An arginine projected from a helix of the target, the transcriptional regulator MraZ from Actinomycetota, placing a positive charge among hydrophobic side chains and two glutamates. Neighbouring strands added threonines and another glutamate to the site. The binder was a nanobody that met both helix and strands.

Target sequence: MFLGTTTRTVDDKGRVVLPKLFRGELAPSCVVTKGQDGNLLIYSQEGWNQRAAEVRAGHSRETSAGRRFRRLMFFGAASQQSMDGQGRLTVTPELRNHAGIECGEEVVVVGVDDEIEVWSASAFRSHVEEAENPSPGAEER

Starting nanobody: QVQLVESGGGLVQVGGSLRLSCVVSGSISDLILMGWYRQAPGKRREMVADILPGGSTFYAGSVKGRFTISRDNAKKTSYLQMNNVKPEDTGVYYCRLYVLRFYWGQGTQVTVSS

Modelled complex:
């Protein structure tokens, strides 16, 4: 179970230090893939297996849309990895491009039960604005 | 309970400078987004600046180059340095923060006079 929100800086080799509390479940390996909100998702190996079963059930191989999702957004986009000795994962160039993440930039890391979300700073800001008030106008209470 | 206390508003001459502060108190941890919004009479509240804990900043085009947002994470405080102010900068300036949801301050008046 992954909980809470924090920020990290992506280093010059595209690596992100994971929160210490997340690391136990991510050993010996984990999976990084595309998120549907223009972010990244990180799964423990067990969480990946469970999520993959849901994707297989919800995205039929018998439809063009189902095959496209499996190939481009989930299985085909996934990167299996192991943290290094400092608790870092490498975000591949393709995954960084999907998420709008540049090396040297700040990212927001969110624990969401069985998933870890990784957001570029600008994407996170836009997403929380949209969720709270899709058309900013009058004051909020 | 979360409380936001703005300070530093007031009267400033065109071309002058003003510094706003917002102190966050209460049972709250891990402030993610801190920022400033403003509202002129009869207008919608508009974004001025936002900042993340690591120092990533966002500015409205109308204030870019003139205003600077900063934050002190240990003091749970954000600052808006307003330089070279213009008459259109007049309005009520609201501190805003995001921790799971948005929280707003009561606002502080900034009036730019010729």
């Amino acid at each position: 179970m992954f909980l809470g929100t924090t920020t990290r800086t992506v280093d010059d080799k595209g690596r992100v230090v994971l929160p210490k509390l997340f690391r136990g479940e991510l050993a010996p390996s984990c999976v990084v893939t595309k998120g549907q909100d223009g972010n990244l998702l990180i799964y423990s190996q067990e969480g990946w297996n469970q999520r993959a079963a849901e994707v297989r059930a919800g995205h039929s191989r018998e439809t063009s849309a189902g095959r496209r999702f499996r190939r481009l957004m989930f299985f085909g986009a996934a990167s299996q990895q192991s943290m290094d000795g400092q608790g870092r994962l490498t975000v591949t160039p393709e995954l960084r491009n999907h998420a709008g993440i540049e090396c040297g930039e700040e990212v927001v890391v969110v624990g969401v039960d069985d998933e870890i979300e990784v957001w570029s700073a600008s994407a996170f800001r836009s997403h929380v604005e949209e969720a709270e008030n899709p058309s900013p106008g009058a004051e909020e209470r | 309970q979360v409380q936001l206390v703005e300070s530093g508003g007031g009267l400033v001459q065109v071309g002058g400078s003003l510094r706003l502060s917002c102190v966050v108190s209460g049972s709250i941890s891990d402030l993610i987004l801190m920022g400033w919004y403003r509202q002129a009479p009869g207008k919608r509240r508009e974004m001025v600046a936002d900042i993340l804990p690591g120092g990533s900043t966002f500015y409205a085009g109308s204030v870019k180059g003139r205003f600077t947002i900063s934050r002190d994470n240990a003091k749970k405080t954000s600052y808006l340095q307003m330089n070279n102010v213009k008459p259109e900068d007049t309005g009520v300036y609201y501190c805003r923060l995001y921790v799971l949801r948005f929280y707003w301050g009561q606002g502080t008046q900034v009036t730019v006079s010729s």

Every structure, and whether each change helped or hurt binding, came from computation and was never checked by measurement. Numbering ran sequentially along each chain, with no antibody scheme.

## Step 1: S56T and F58W

In CDR2, Ser56 lay against and hydrogen-bonded to target Glu106, while Phe58 covered target Ala121, Ser122 and Arg125. With S56T and F58W, predicted affinity rose sharply, and this design became the template, the basis for further changes. Thr56 kept the serine's contacts, and Trp58 rested on target Ala121 and Arg125. A broader ring or a stiffer, branched threonine may have helped, but their effects could not be separated.

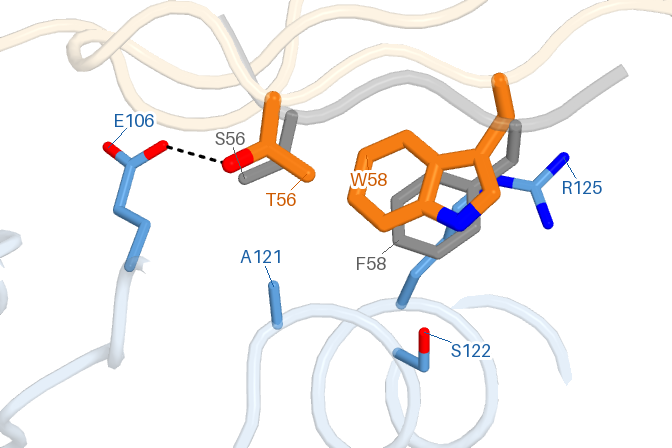
S56T and F58W beside target Glu106, Ala121, Ser122 and Arg125, with old side chains gray, new ones orange and target residues blue. The close-ups each come from a single predicted structure, whose polar contacts are dashed; a bond that most other predictions lack is treated as absent in the text.

## Step 2: I32N

I32N replaced a CDR1 isoleucine that touched target Thr5 and Phe124. It was predicted to impair binding and was dropped. Asn32 retained only the phenylalanine contact, suggesting that a polar amide suited this spot less than hydrocarbon did.

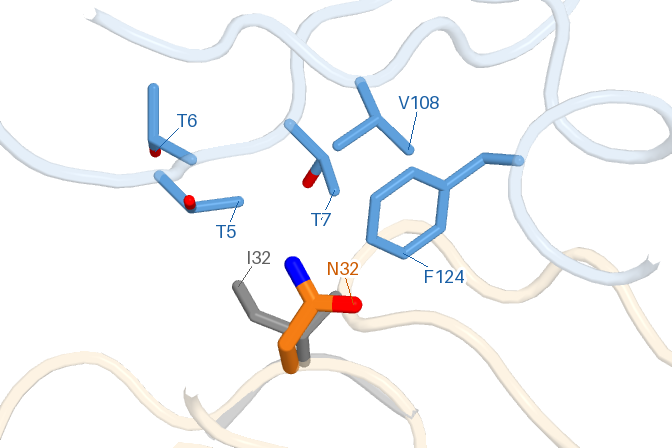
I32N near target Thr5, Val108 and Phe124.

## Step 3: L33Y

Leu33 in CDR1 only grazed target Arg125 and Val128. Predicted affinity fell steeply with L33Y, so the template stood. Tyr33 hydrogen-bonded to the target backbone at Ala121 and Arg125 and pressed against Phe124 and Arg125. However, binder Arg96 now lay near the equally positive target Arg125, so accommodating the ring may have cost more than its contacts repaid.

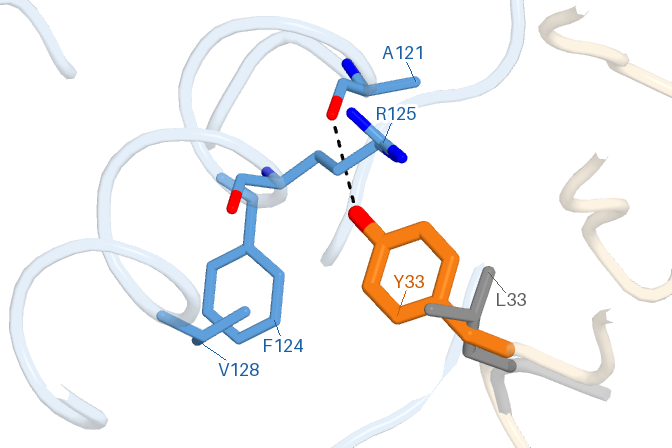
L33Y among target Ala121, Phe124, Arg125 and Val128.

## Step 4: P53Y

P53Y exchanged the CDR2 proline resting on target Thr7. Predicted affinity was essentially unchanged, and proline was kept. Tyr53 met the same threonine, while binder Leu52 reached target Val108 and the Gly55 backbone bonded to target Glu106, with no net benefit.

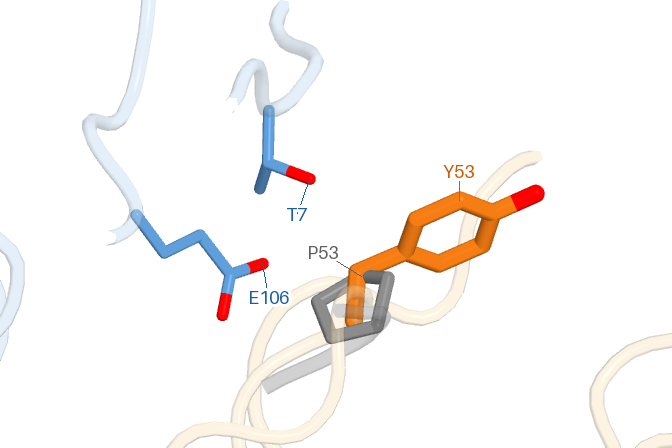
P53Y beside target Thr7 and Glu106.

## Step 5: P53K and F102R

P53K and F102R put positive charges where Pro53 had touched target Thr7 and CDR3 Phe102 had covered target Val128 and Glu132. Predicted affinity fell, and neither was retained. The pose shifted, leaving both new side chains in only glancing contact. Binder Arg96 switched its salt bridge from target Glu129 to Glu132, and binder Tyr98 lost target Phe124. Weaker packing along the helix was a plausible cause.

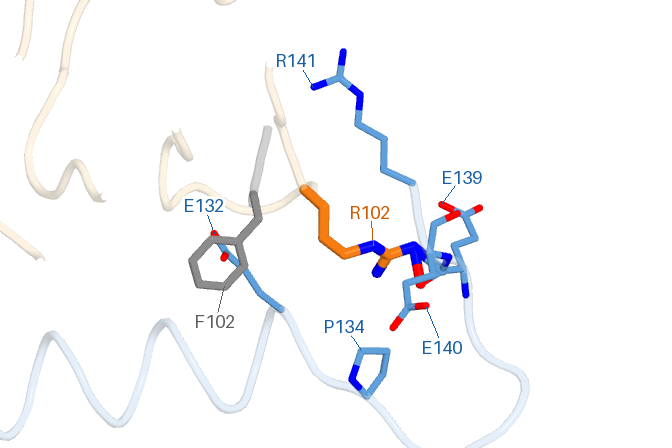
F102R near target Glu132, Pro134 and Glu139, with the old binder laid onto the new pose.

## Step 6: I32Y and R96P

I32Y enlarged the residue touching target Thr5 and Phe124, and R96P removed the CDR3 arginine paired with target Glu129. The combination was predicted to impair binding severely and was discarded. No reliable pose emerged. Proline can neither form a salt bridge nor donate a backbone hydrogen bond, though crowding by tyrosine might also have contributed.

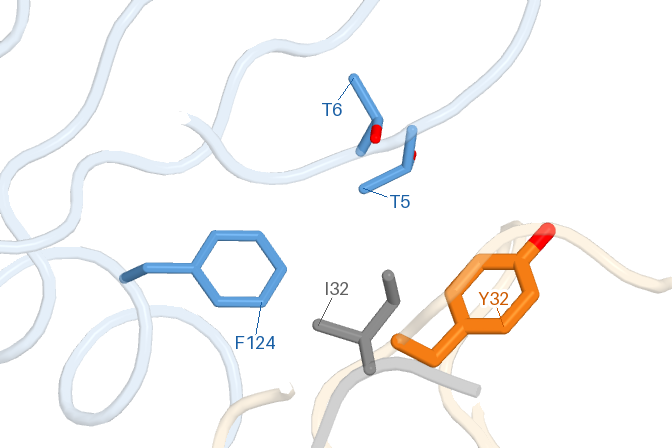
I32Y near target Thr5, Thr6 and Phe124.

## Step 7: I32N and G55V

I32N again altered the contact with target Thr5 and Phe124, now alongside G55V at a CDR2 glycine that brushed target Glu106. Predicted affinity fell far below that of the template, which was kept. The binder could not be placed with confidence. Because the loss exceeded that from I32N alone, valine probably added harm, perhaps by straining the turn.

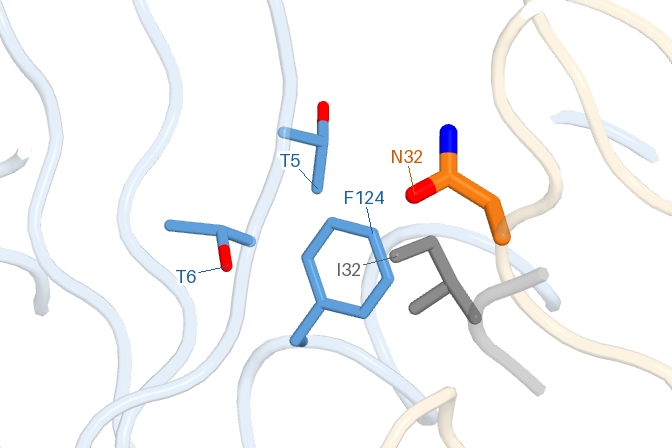
I32N with target Thr5, Thr6 and Phe124.

## Step 8: D50W and Y98R

Asp50 in CDR2 formed a salt bridge with target Arg125, despite lying near target Glu129, and Tyr98 in CDR3 covered target Phe124 and Val128. D50W with Y98R was predicted to impair binding greatly and was set aside. The modelled arrangement was uncertain, but losing a charge pair and putting charge on a hydrophobic patch were both plausible penalties.

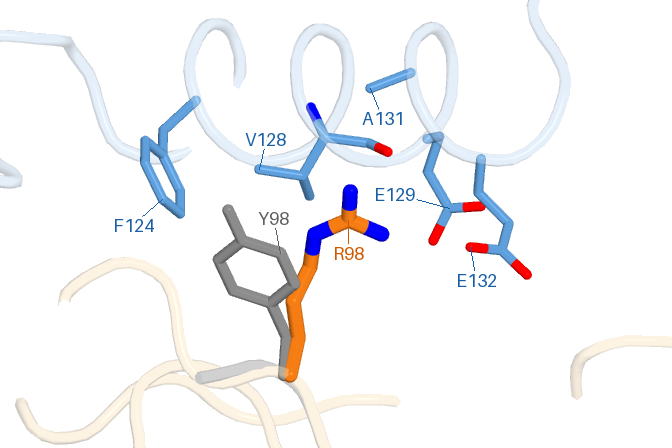
Y98R near target Phe124, Val128 and Glu132, with the variant laid onto the earlier design's pose.

## Step 9: G54L

G54L added a side chain to a CDR2 glycine whose backbone hydrogen-bonded to target Glu106. Predicted affinity rose, and the variant became the template. Leu54 preserved that bond and also lay against target Arg8 and Glu106. Charged side chains have hydrocarbon stems, and covering these probably supplied the gain.

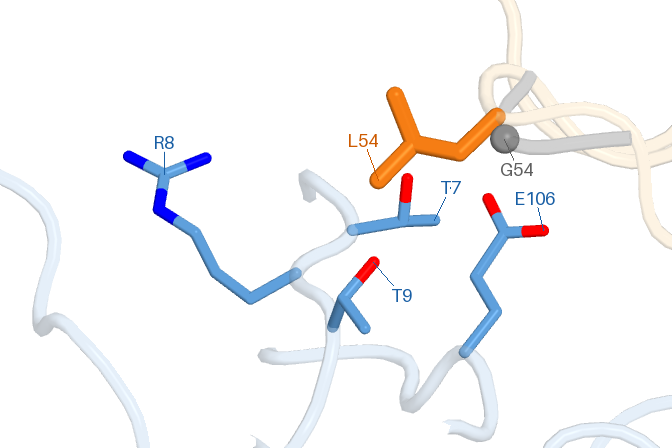
G54L beside target Thr7, Arg8, Thr9 and Glu106.

## Step 10: R96Q and Y98N

R96Q and Y98N substituted neutral amides for the arginine paired with target Glu129 and the ring on target Phe124 and Val128. Predicted affinity fell sharply, leaving the template in place. Gln96 made no lasting contact, and Asn98 reached only the valine. Lost charge pairing, reduced packing or both could have been responsible.

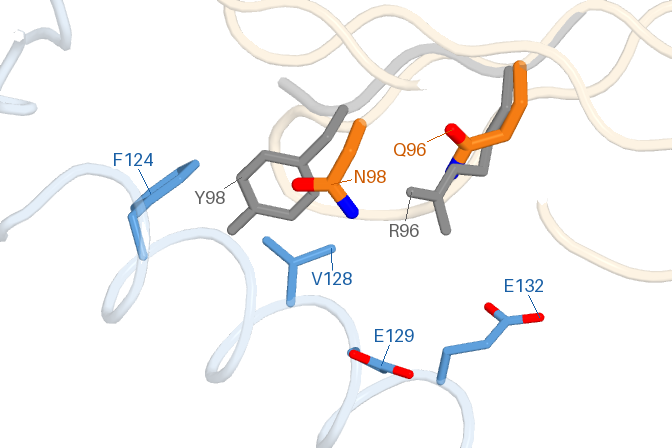
R96Q and Y98N facing target Phe124, Val128, Glu129 and Glu132.

## Step 11: L31P and L100G

L31P in CDR1 and L100G in CDR3 replaced leucines that had no persistent contact with the target. The pair was predicted to improve binding and entered the template. Neither new residue engaged the target, so the contacts did not explain the gain. An effect on loop shape was possible.

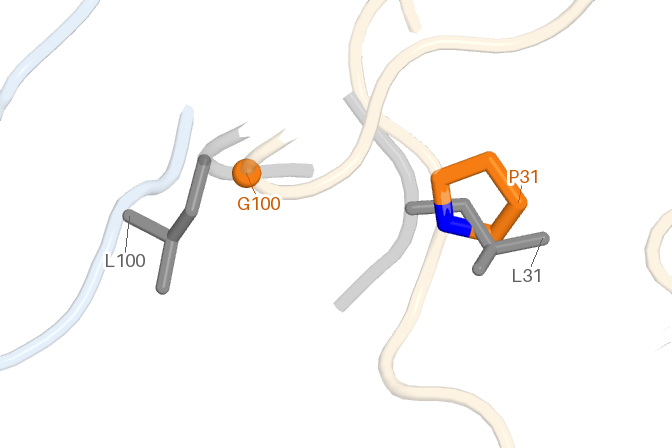
L31P and L100G, with no target residue close enough to be drawn.

## Step 12: R96E and F102G

R96E reversed the charge facing target Glu129, while F102G removed the ring lying on target Val128 and Glu132. A large fall in predicted affinity followed, and both were rejected. Glu96 found no steady partner, Gly102 made a backbone hydrogen bond to target Glu132, and framework Tyr37 lost its bond to target Glu129. Repulsion and lost packing probably outweighed the new bond.

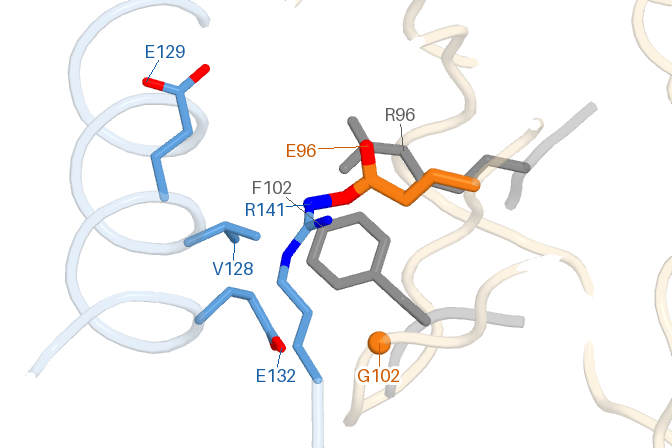
R96E and F102G near target Val128, Glu129 and Glu132.

## Step 13: P53N and Y98D

P53N changed the proline on target Thr7, and Y98D the tyrosine on target Phe124 and Val128. Together they were predicted to impair binding strongly, and the template stayed. Asn53 gained a hydrogen bond to the threonine amid small changes in CDR2 packing, but Asp98 scarcely reached the hydrophobic patch. Since position 53 had tolerated tyrosine, the short, charged aspartate was the likelier cause, though it was not tested alone.

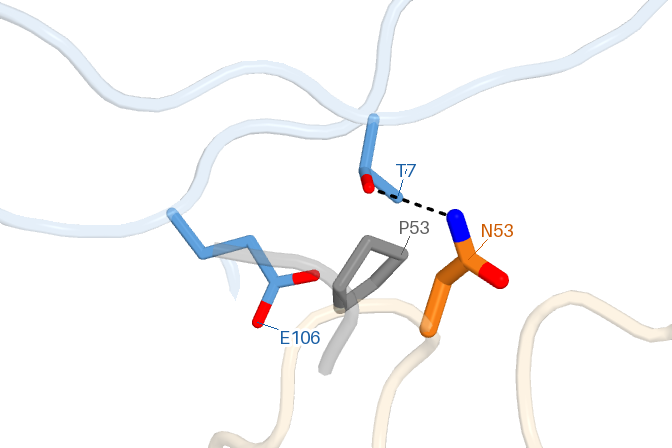
P53N beside target Thr7 and Glu106.

## Step 14: I32L and L52G

In this template, Ile32 touched target Thr5, and CDR2 Leu52 spanned target Glu106 and Ala121. With I32L and L52G, predicted affinity fell steeply, and neither was carried forward. No dependable pose was found. Glycine may have left a gap between strand and helix, although altered branching at position 32 could also have mattered.

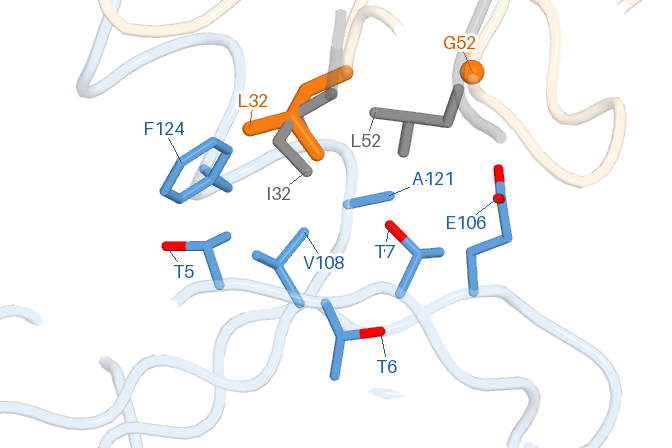
I32L and L52G among target Thr5, Glu106, Ala121 and Phe124.

## Step 15: L54T and Y98H

L54T shortened the side chain against target Arg8 and Glu106, and Y98H shrank the ring over target Phe124 and Val128. These changes were predicted to impair binding heavily and were not adopted. The binder's placement was uncertain. Both replacements were smaller and more polar, so packing may have suffered at either site.

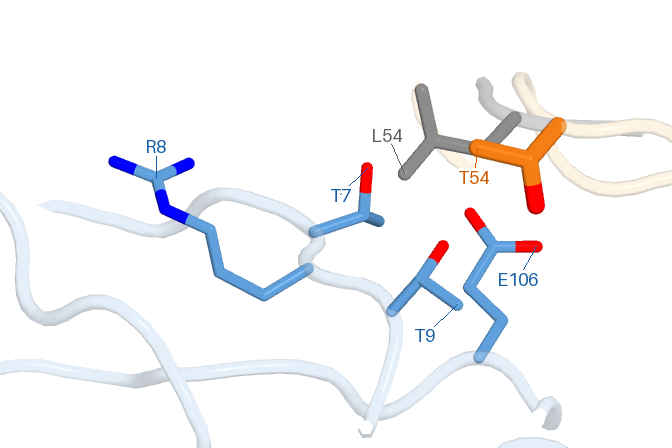
L54T beside target Thr7, Arg8, Thr9 and Glu106.

## Step 16: W58M

W58M replaced the tryptophan lying on target Ala121 and Arg125. Predicted affinity fell greatly, and tryptophan remained. Met58 touched the same residues, and binder Tyr37 and Met47 even gained contacts with target Arg125, so the contacts alone did not explain the loss. A flat aromatic face probably suited the arginine's charged group better than a flexible chain did.

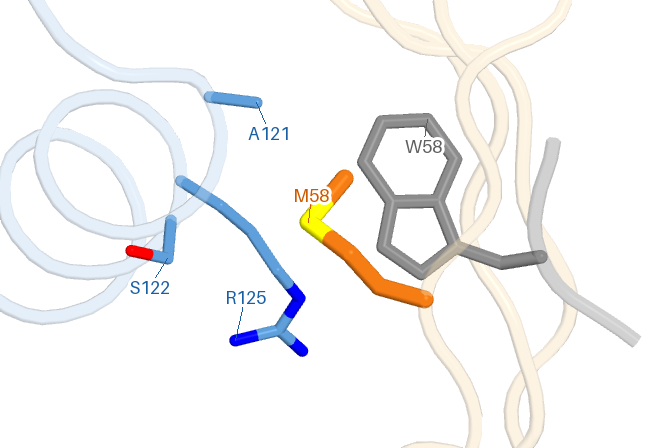
W58M beside target Ala121, Ser122 and Arg125.

## The design and its site

The best design carried L31P, G54L, S56T, F58W and L100G. Its interface was modelled with confidence, and its predicted affinity stood far above that of the start.

Final nanobody: QVQLVESGGGLVQVGGSLRLSCVVSGSISDPILMGWYRQAPGKRREMVADILPLGTTWYAGSVKGRFTISRDNAKKTSYLQMNNVKPEDTGVYYCRLYVGRFYWGQGTQVTVSS

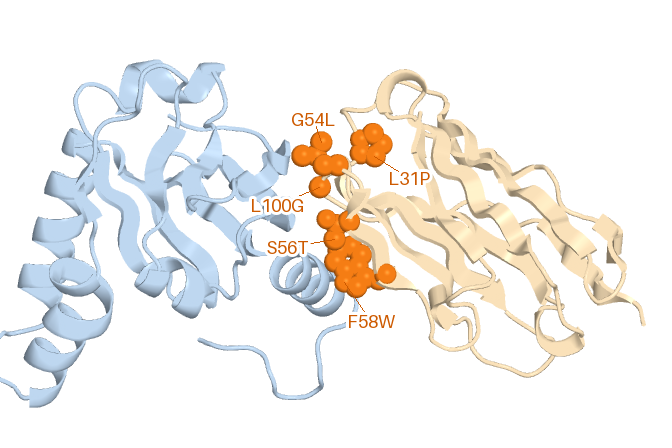
The whole final complex, with the target pale blue, the binder pale orange and side chains that differ from the start as orange spheres.

Along the target helix, the predictions favored aromatic rings beside complementary charges. Binder Trp58 covered target Ala121 and Arg125, while binder Tyr98 and Phe102 covered the stretch bearing Phe124, Val128 and Glu132. Binder Asp50 paired with target Arg125, and binder Arg96 and Tyr37 held target Glu129. Of these binder positions, only 58 was changed alone.

Along the strands, the predictions favored hydrophobic side chains at binder positions 32, 52 and 54, with glycine at 55 and threonine at 56 completing a turn that hydrogen-bonded to target Glu106. Binder position 53 accepted proline or tyrosine, and Pro31 with Gly100 helped without steady contact. The predictions disfavored asparagine at 32, tyrosine at 33, and designs that gave up the large aromatic rings or the salt bridges, even when new hydrogen bonds appeared.